The target is a putative glutathione-dependent formaldehyde-activating enzyme from Alphaproteobacteria.

Target sequence: MTKLTGQCLCGEISFDADGDVPVMANCHCTACRQSTGSAFATLMFMKQTDVNVTGTPKTYQHSSDTGNTMTKSFCGTCGTPMFTQNSAREGMLGLRAGLINEHQEFTPKVNVYTSSKMQATVLDDALPAFEKMPG

Starting minibinder: MEILEITYRDDESGRFVIIDATVRDDDGRVWTAPMRMKKGLVTYDRPVEILFLMVGVADLFRN

Predicted complex (target, then binder):
Amino acid sequence: MTKLTGQCLCGEISFDADGDVPVMANCHCTACRQSTGSAFATLMFMKQTDVNVTGTPKTYQHSSDTGNTMTKSFCGTCGTPMFTQNSAREGMLGLRAGLINEHQEFTPKVNVYTSSKMQATVLDDALPAFEKMPG
Amino acid sequence: MEILEITYRDDESGRFVIIDATVRDDDGRVWTAPMRMKKGLVTYDRPVEILFLMVGVADLFRN
């Protein structure tokens, strides 16, 4: 069981959560780089029912390569990217780990989509890596 | 989801191992997801930890 909190830059949108975290990962795919403007995204996944969101984020939807709907949630006032959802994984909420106040209690366990990483990014060799995922 | 087979091979440099796990998902589909790890890390010779990592990653990142 994991308790955590976080908020966007301006504070209008916040979350508190208590639950299991089956995966925390650094994702280097192009969509993650584009949606954050960053070298990679660190994502922490939780059941949506374990996360209480205060405030109303704006959303952007796009299609995955296999036709699933991806939903990116962000603060409409300050632009902070906050959550991601995949229609193929109903009930799971991806939290942008950089927003989490309790950050010292978590470490990523894996690097994914490293075939799309920025050239300059140096991976921690202590973490396992997937170049691509099947599917 | 269950692991059917795990095989290990060295990468081209010899500094990393490629772990090829073959899994059967809950829909009965069989697939493989190769994972690369630096040799000598304790986590790669613990099959239970590999299983949890592979299942979690596939469940959340596989399209």

All structures and binding effects here are computed predictions, not experimental measurements.

Q: Is the binder substitution Val57→Tyr expected to enhance or reduce affinity?

A: It is expected to enhance it greatly. On the binder's helix, valine lies against target Val110, Phe130 and Met133. With tyrosine the binder shifts, and the larger ring meets target Pro22, Val23 and Arg89. Some contacts disappear, but binder Ile50 reaches target Pro128 and Phe130, and binder Thr32 forms a backbone hydrogen bond with target Gly135. The gain may come from this new seating as much as from the ring. This variant becomes the template, the design on which further substitutions are made.

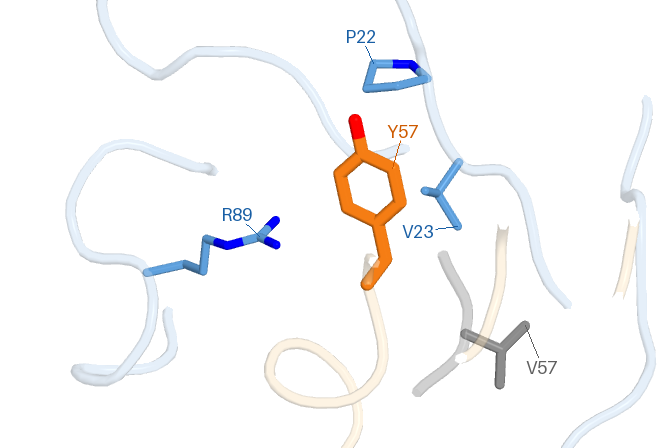
Val57→Tyr with the old binder laid onto the new pose, showing the old side chain in gray, the new in orange, and target Pro22, Val23 and Arg89 in blue. Here and below, any dashes link polar atoms that lie close in one sampled model; some don't hold up in repeat predictions, and the text doesn't count them.

Q: Give me a call on Met54→Gln + Asp59→Glu: keep, cut, or indifferent?

A: Cut; predicted binding worsens sharply. In the template's helix, Met54 rests on target Val110, Phe130 and Met133, while Asp59 forms a salt bridge with target Arg89. A polar amide may suit that hydrophobic patch poorly, but the variant cannot be placed reliably on the target, and either substitution could be responsible.

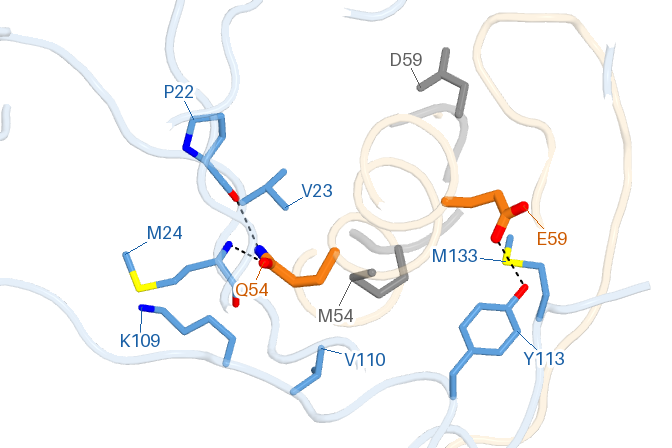
Met54→Gln + Asp59→Glu, with target Val23, Val110, Tyr113 and Met133.

Q: What is the expected outcome of Ile3→Met + Tyr57→Val relative to the template?

A: Binding is predicted to be severely impaired. Position 3, on the binder's first strand, makes no lasting target contact either way. Val57 trades the tyrosine's partners for target Val112 and Met133, and the binder shifts, losing its hydrogen bond to target Gly135. This template probably relies on tyrosine for its seating.

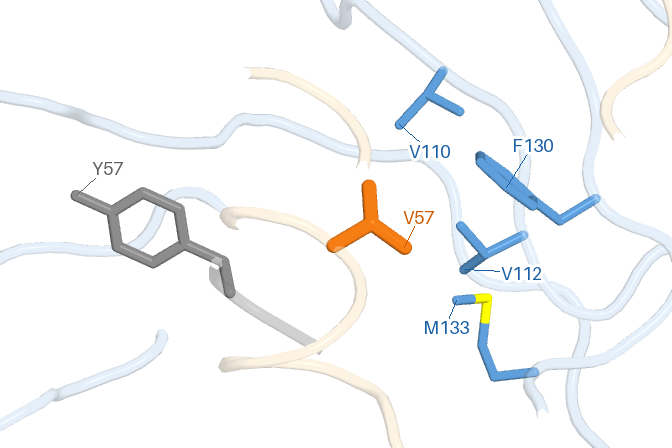
Tyr57→Val, with the old binder overlaid on the new pose, beside target Val110, Val112, Phe130 and Met133.

Q: What consequence does Arg15→Glu have for binding?

A: Essentially none is predicted, so the template stays. This binder loop residue loses its salt bridge to target Asp125, suggesting that the pairing contributes little.

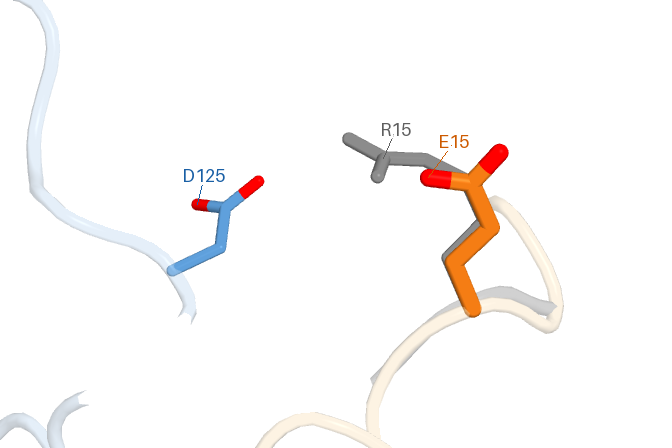
Arg15→Glu, with target Asp125.

Q: Claim: Pro34→Arg + Arg62→His binds better than the template. Agree or disagree?

A: Agree; modelled binding improves, and both substitutions join the template. Position 34, on the binder's third strand, only grazes the target before and after. In the binder's tail, Arg62 touches target Thr66, whereas the more compact histidine settles against target Cys29, Ala31, Cys32 and Met70, its backbone hydrogen-bonding to Tyr113. Binder Phe61 also gains target Val112. A snugger tail may explain the gain, though neither substitution is tested alone.

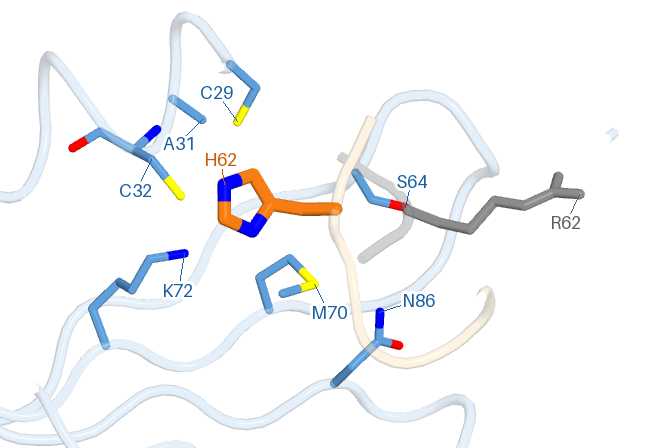
Arg62→His, with target Cys29, Ala31, Cys32 and Met70.

Q: Is Ala33→Ile + Asn63→Gln better, worse, or the same as the template?

A: Worse, by prediction, so it is dropped. On the binder's third strand, Ile33 adds target Phe130 to alanine's contact with Pro134, while the binder's last residue moves from target Tyr113 to Cys29. Binder Leu51 and Leu53 lose target Phe130 and Lys109, respectively. Extra bulk on the strand may disturb the helix, although the tail could also matter.

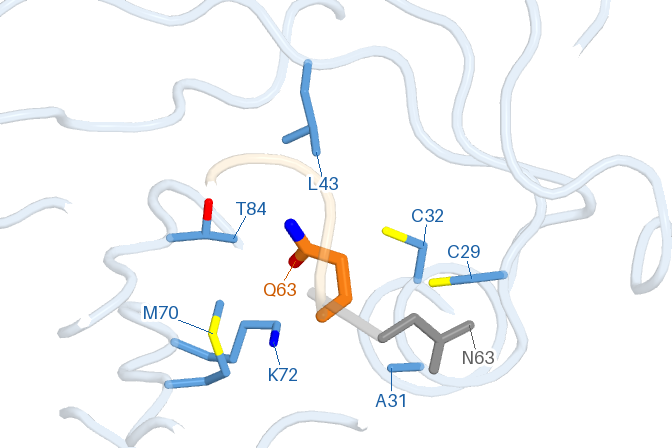
Asn63→Gln, with the old binder overlaid on the new pose, beside target Cys29, Ala31, Cys32 and Met70.

Q: Is Pro47→Ala + Gly56→Glu expected to be affinity-enhancing or affinity-reducing?

A: It is expected to be enhancing, and both are carried forward. Binder Glu56 keeps glycine's backbone hydrogen bond to target Arg89 and adds a salt bridge to it. Binder position 47 has no persistent target contact. The new charge pair is a plausible cause, but both positions are helical, and replacing proline and glycine may also steady the helix.

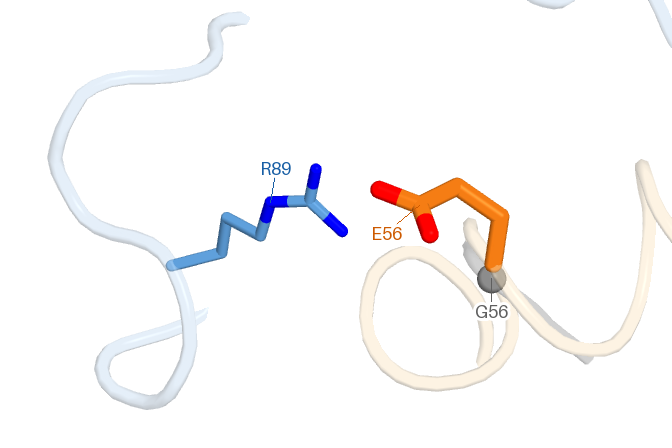
Gly56→Glu, with target Arg89.

Q: Keep, cut, or indifferent: what is the call on Tyr57→Val + His62→Arg?

A: Indifferent; predicted binding is flat, and the template stands. Val57 retains only target Val23, and binder Asp59 loses its salt bridge to target Arg89. Arg62 exchanges contact with target Ser64 for hydrogen bonds to Asn86 and Pro134. Losing tyrosine is far less costly here than earlier, perhaps because binder Glu56 now helps hold target Arg89.

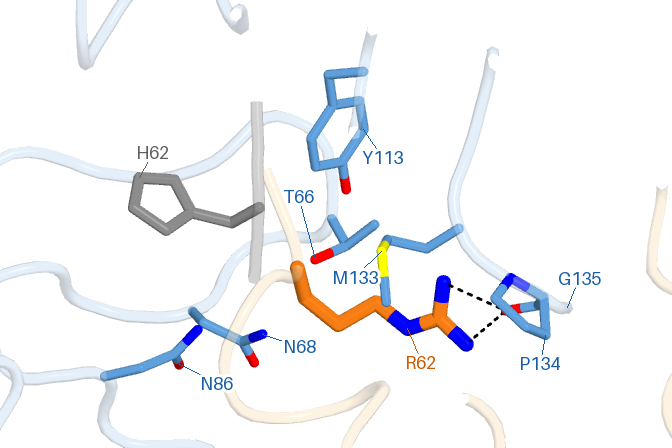
His62→Arg, with target Thr66, Asn86 and Pro134.

Q: How is Glu5→Ser + His62→Arg expected to bind relative to the template?

A: It is expected to be comparable, and is not adopted. Position 5, on the binder's first strand, has no stable partner on the target. Arg62 again leaves target Ser64 to hydrogen-bond with the backbone of Pro134, apparently an even trade.

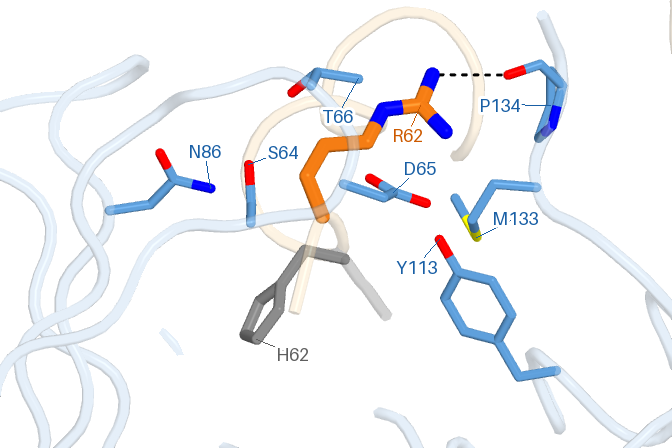
His62→Arg, with target Ser64, Asn86 and Pro134.

Q: What does Thr32→Tyr + Met54→Tyr do to binding?

A: Computed binding weakens, and the pair is discarded. Binder strand position 32 keeps its backbone bond to target Gly135. Tyr54 retains target Phe130, Met133 and Pro134 but swaps Val110 for Val112, and binder Glu56 loses its salt bridge. A rigid ring may fit this patch less comfortably than flexible methionine, though Tyr32 could contribute.

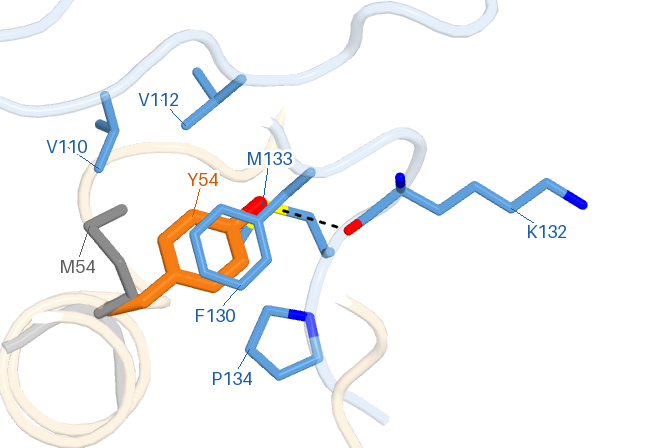
Met54→Tyr, with target Val110, Val112, Phe130 and Met133.

Q: Claim: Ser13→Thr + Lys39→Arg improves on the template. Agree or disagree?

A: Disagree; predicted binding is about equal, leaving the template unchanged. Both are conservative substitutions in binder loops that do not consistently touch the target. New contacts elsewhere, binder Arg46 with target Pro128 and binder Phe61 with target Cys27, bring no evident benefit.

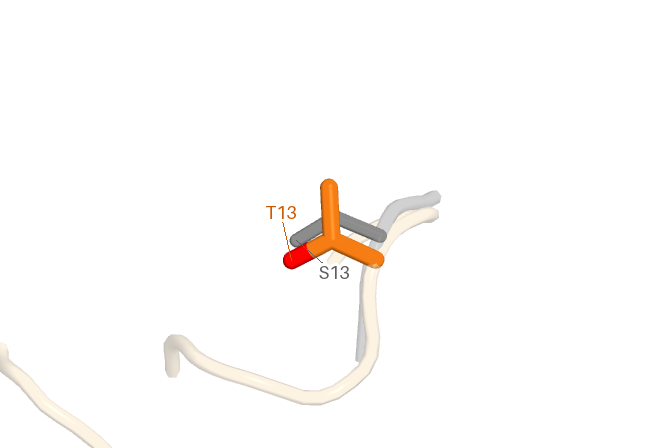
Ser13→Thr, with no target residue near enough to draw.

Q: Is Lys38→His + His62→Trp better, worse, or the same for binding?

A: About the same, as modelled, so neither is kept. On the binder's third strand, His38 leans on target Asp125 as lysine does. Trp62 leaves target Ser64 for Ala88, and its backbone hydrogen-bonds to target Asn86. The tail seems able to accommodate a large ring without profiting from it.

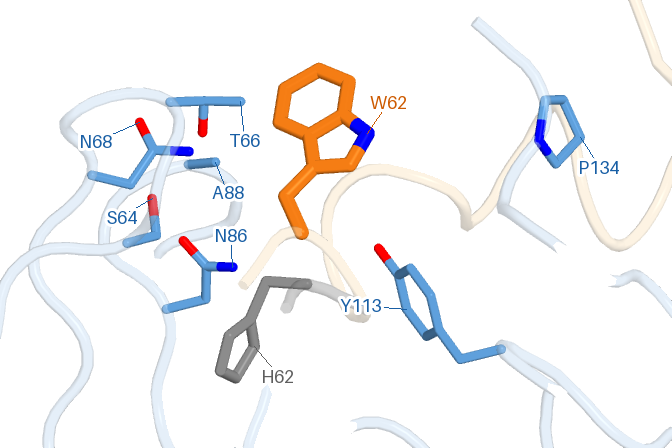
His62→Trp, with target Ser64, Asn86 and Ala88.

Q: Should Thr32→Asn + Asn63→Ile be expected to enhance or reduce affinity?

A: It is expected to do neither, and the template remains. Binder position 32 still bonds to target Gly135 through backbone atoms, which need no particular side chain. Ile63 keeps target Cys29 and Tyr113, gives up hydrogen bonds to Thr30 and Asp65, and gains Met70. Hydrophobic contact may offset the lost polar bonds.

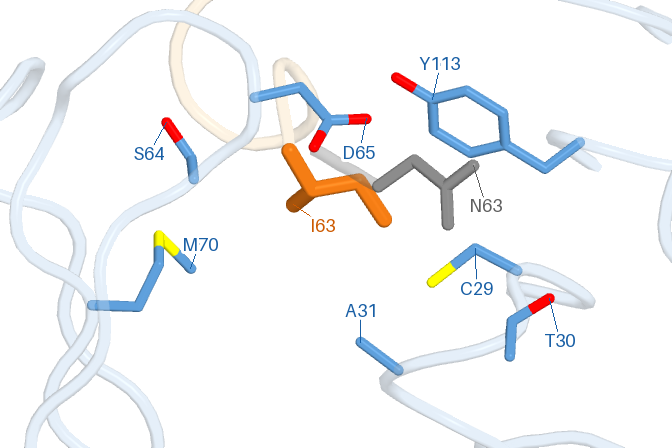
Asn63→Ile, with target Cys29, Thr30, Asp65, Met70 and Tyr113.

Q: Give me a call on Ile50→Met: keep, cut, or indifferent?

A: Indifferent; computed binding is level, so isoleucine stays. From the binder's helix, the longer methionine keeps target Pro128 and Phe130 and also reaches Lys109 and Val110. Isoleucine may already supply the packing that matters.

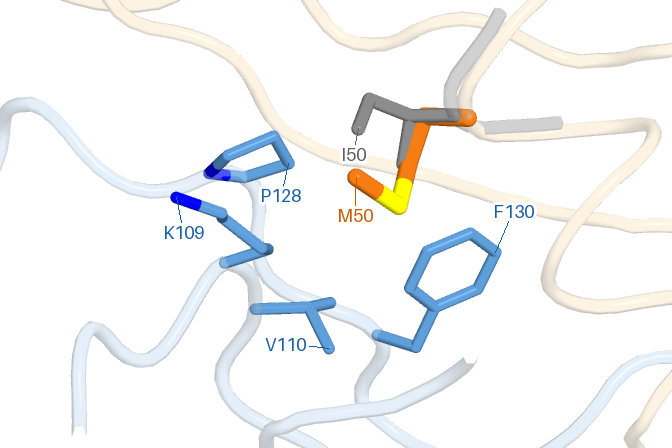
Ile50→Met, with target Lys109, Val110, Pro128 and Phe130.

Q: What outcome is expected for Leu41→Glu + His62→Asp relative to the template?

A: Comparable binding is expected, and neither is adopted. In a binder loop, Glu41 only brushes target Ala126, where leucine nestles. Asp62 hydrogen-bonds to target Ser64, Thr66 and Asn68, suitable partners for a carboxylate. The effects may cancel, or both may be small.

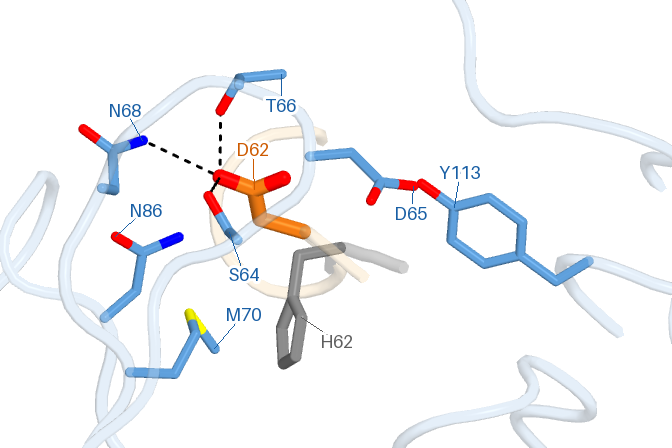
His62→Asp, with target Ser64, Thr66 and Asn68.

Q: What consequence does Ala33→Leu + Asn63→Lys have for binding?

A: Binding is predicted to weaken, so the template holds. Leu33 adds target Phe130, but binder Thr32 loses its bond to target Gly135, and binder Met54 and Val55 lose target Pro134. Lys63 merely touches target Asp65, without asparagine's hydrogen bonds. Crowding at position 33 is again plausible, but both variants that enlarge it also alter position 63.

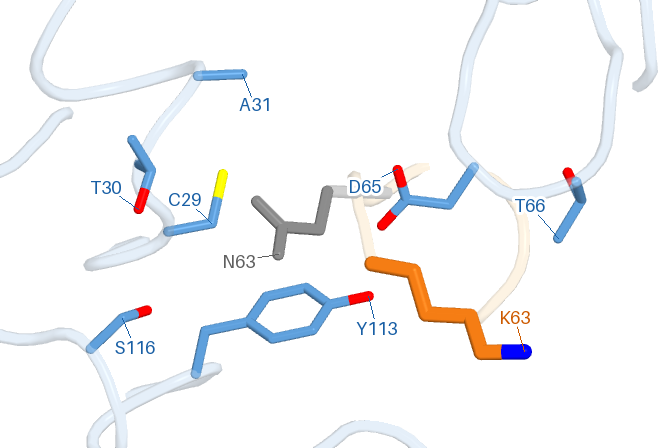
Asn63→Lys, with target Cys29, Thr30, Asp65 and Tyr113.

Q: Claim: Met54→Phe is a better binder than the template. Agree or disagree?

A: Disagree; predicted binding is worse, and methionine stays. Phe54 keeps target Val110, Phe130 and Met133 and adds Val23, Ala25 and Val112, but loses Pro134. This lone substitution suggests that shape matters beyond hydrophobicity, consistent with the Tyr54 variant.

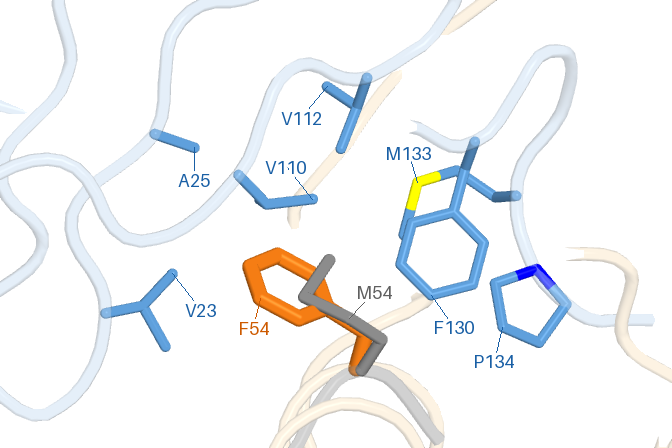
Met54→Phe, with target Val23, Ala25, Val112, Phe130 and Pro134.

The best design overall carries Pro34→Arg + Pro47→Ala + Gly56→Glu + Val57→Tyr + Arg62→His. It is predicted to bind far better than the start, with a confidently modelled interface.

Final sequence: MEILEITYRDDESGRFVIIDATVRDDDGRVWTARMRMKKGLVTYDRAVEILFLMVEYADLFHN

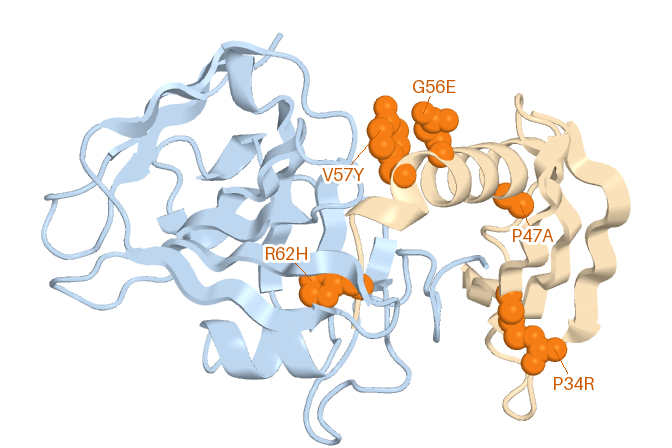
The final complex, with the target pale blue, the binder pale orange, and side chains that differ from the start as orange spheres.

The predictions favor a binder helix that covers the target's hydrophobic surface, with flexible Met54 against target Val110, Phe130, Met133 and Pro134, and isoleucine or methionine at position 50. They favor surrounding target Arg89 with the binder's acidic Glu56 and Asp59 and aromatic Tyr57, although the tyrosine matters less in the later template. Binder Leu60 and Phe61 cover target Val23 and Phe45, and the backbones of binder Thr32 and Arg36 pair with target Gly135 and Ala129. Of these binder residues, only Thr32 is varied.

The predictions disfavor aromatic rings at binder position 54 and, less certainly, glutamine there or bulk in place of Ala33. Binder position 62 accepts varied side chains, and position 15 tolerates charge reversal. Extra contacts alone bring no reliable predicted gain, especially when they displace existing packing.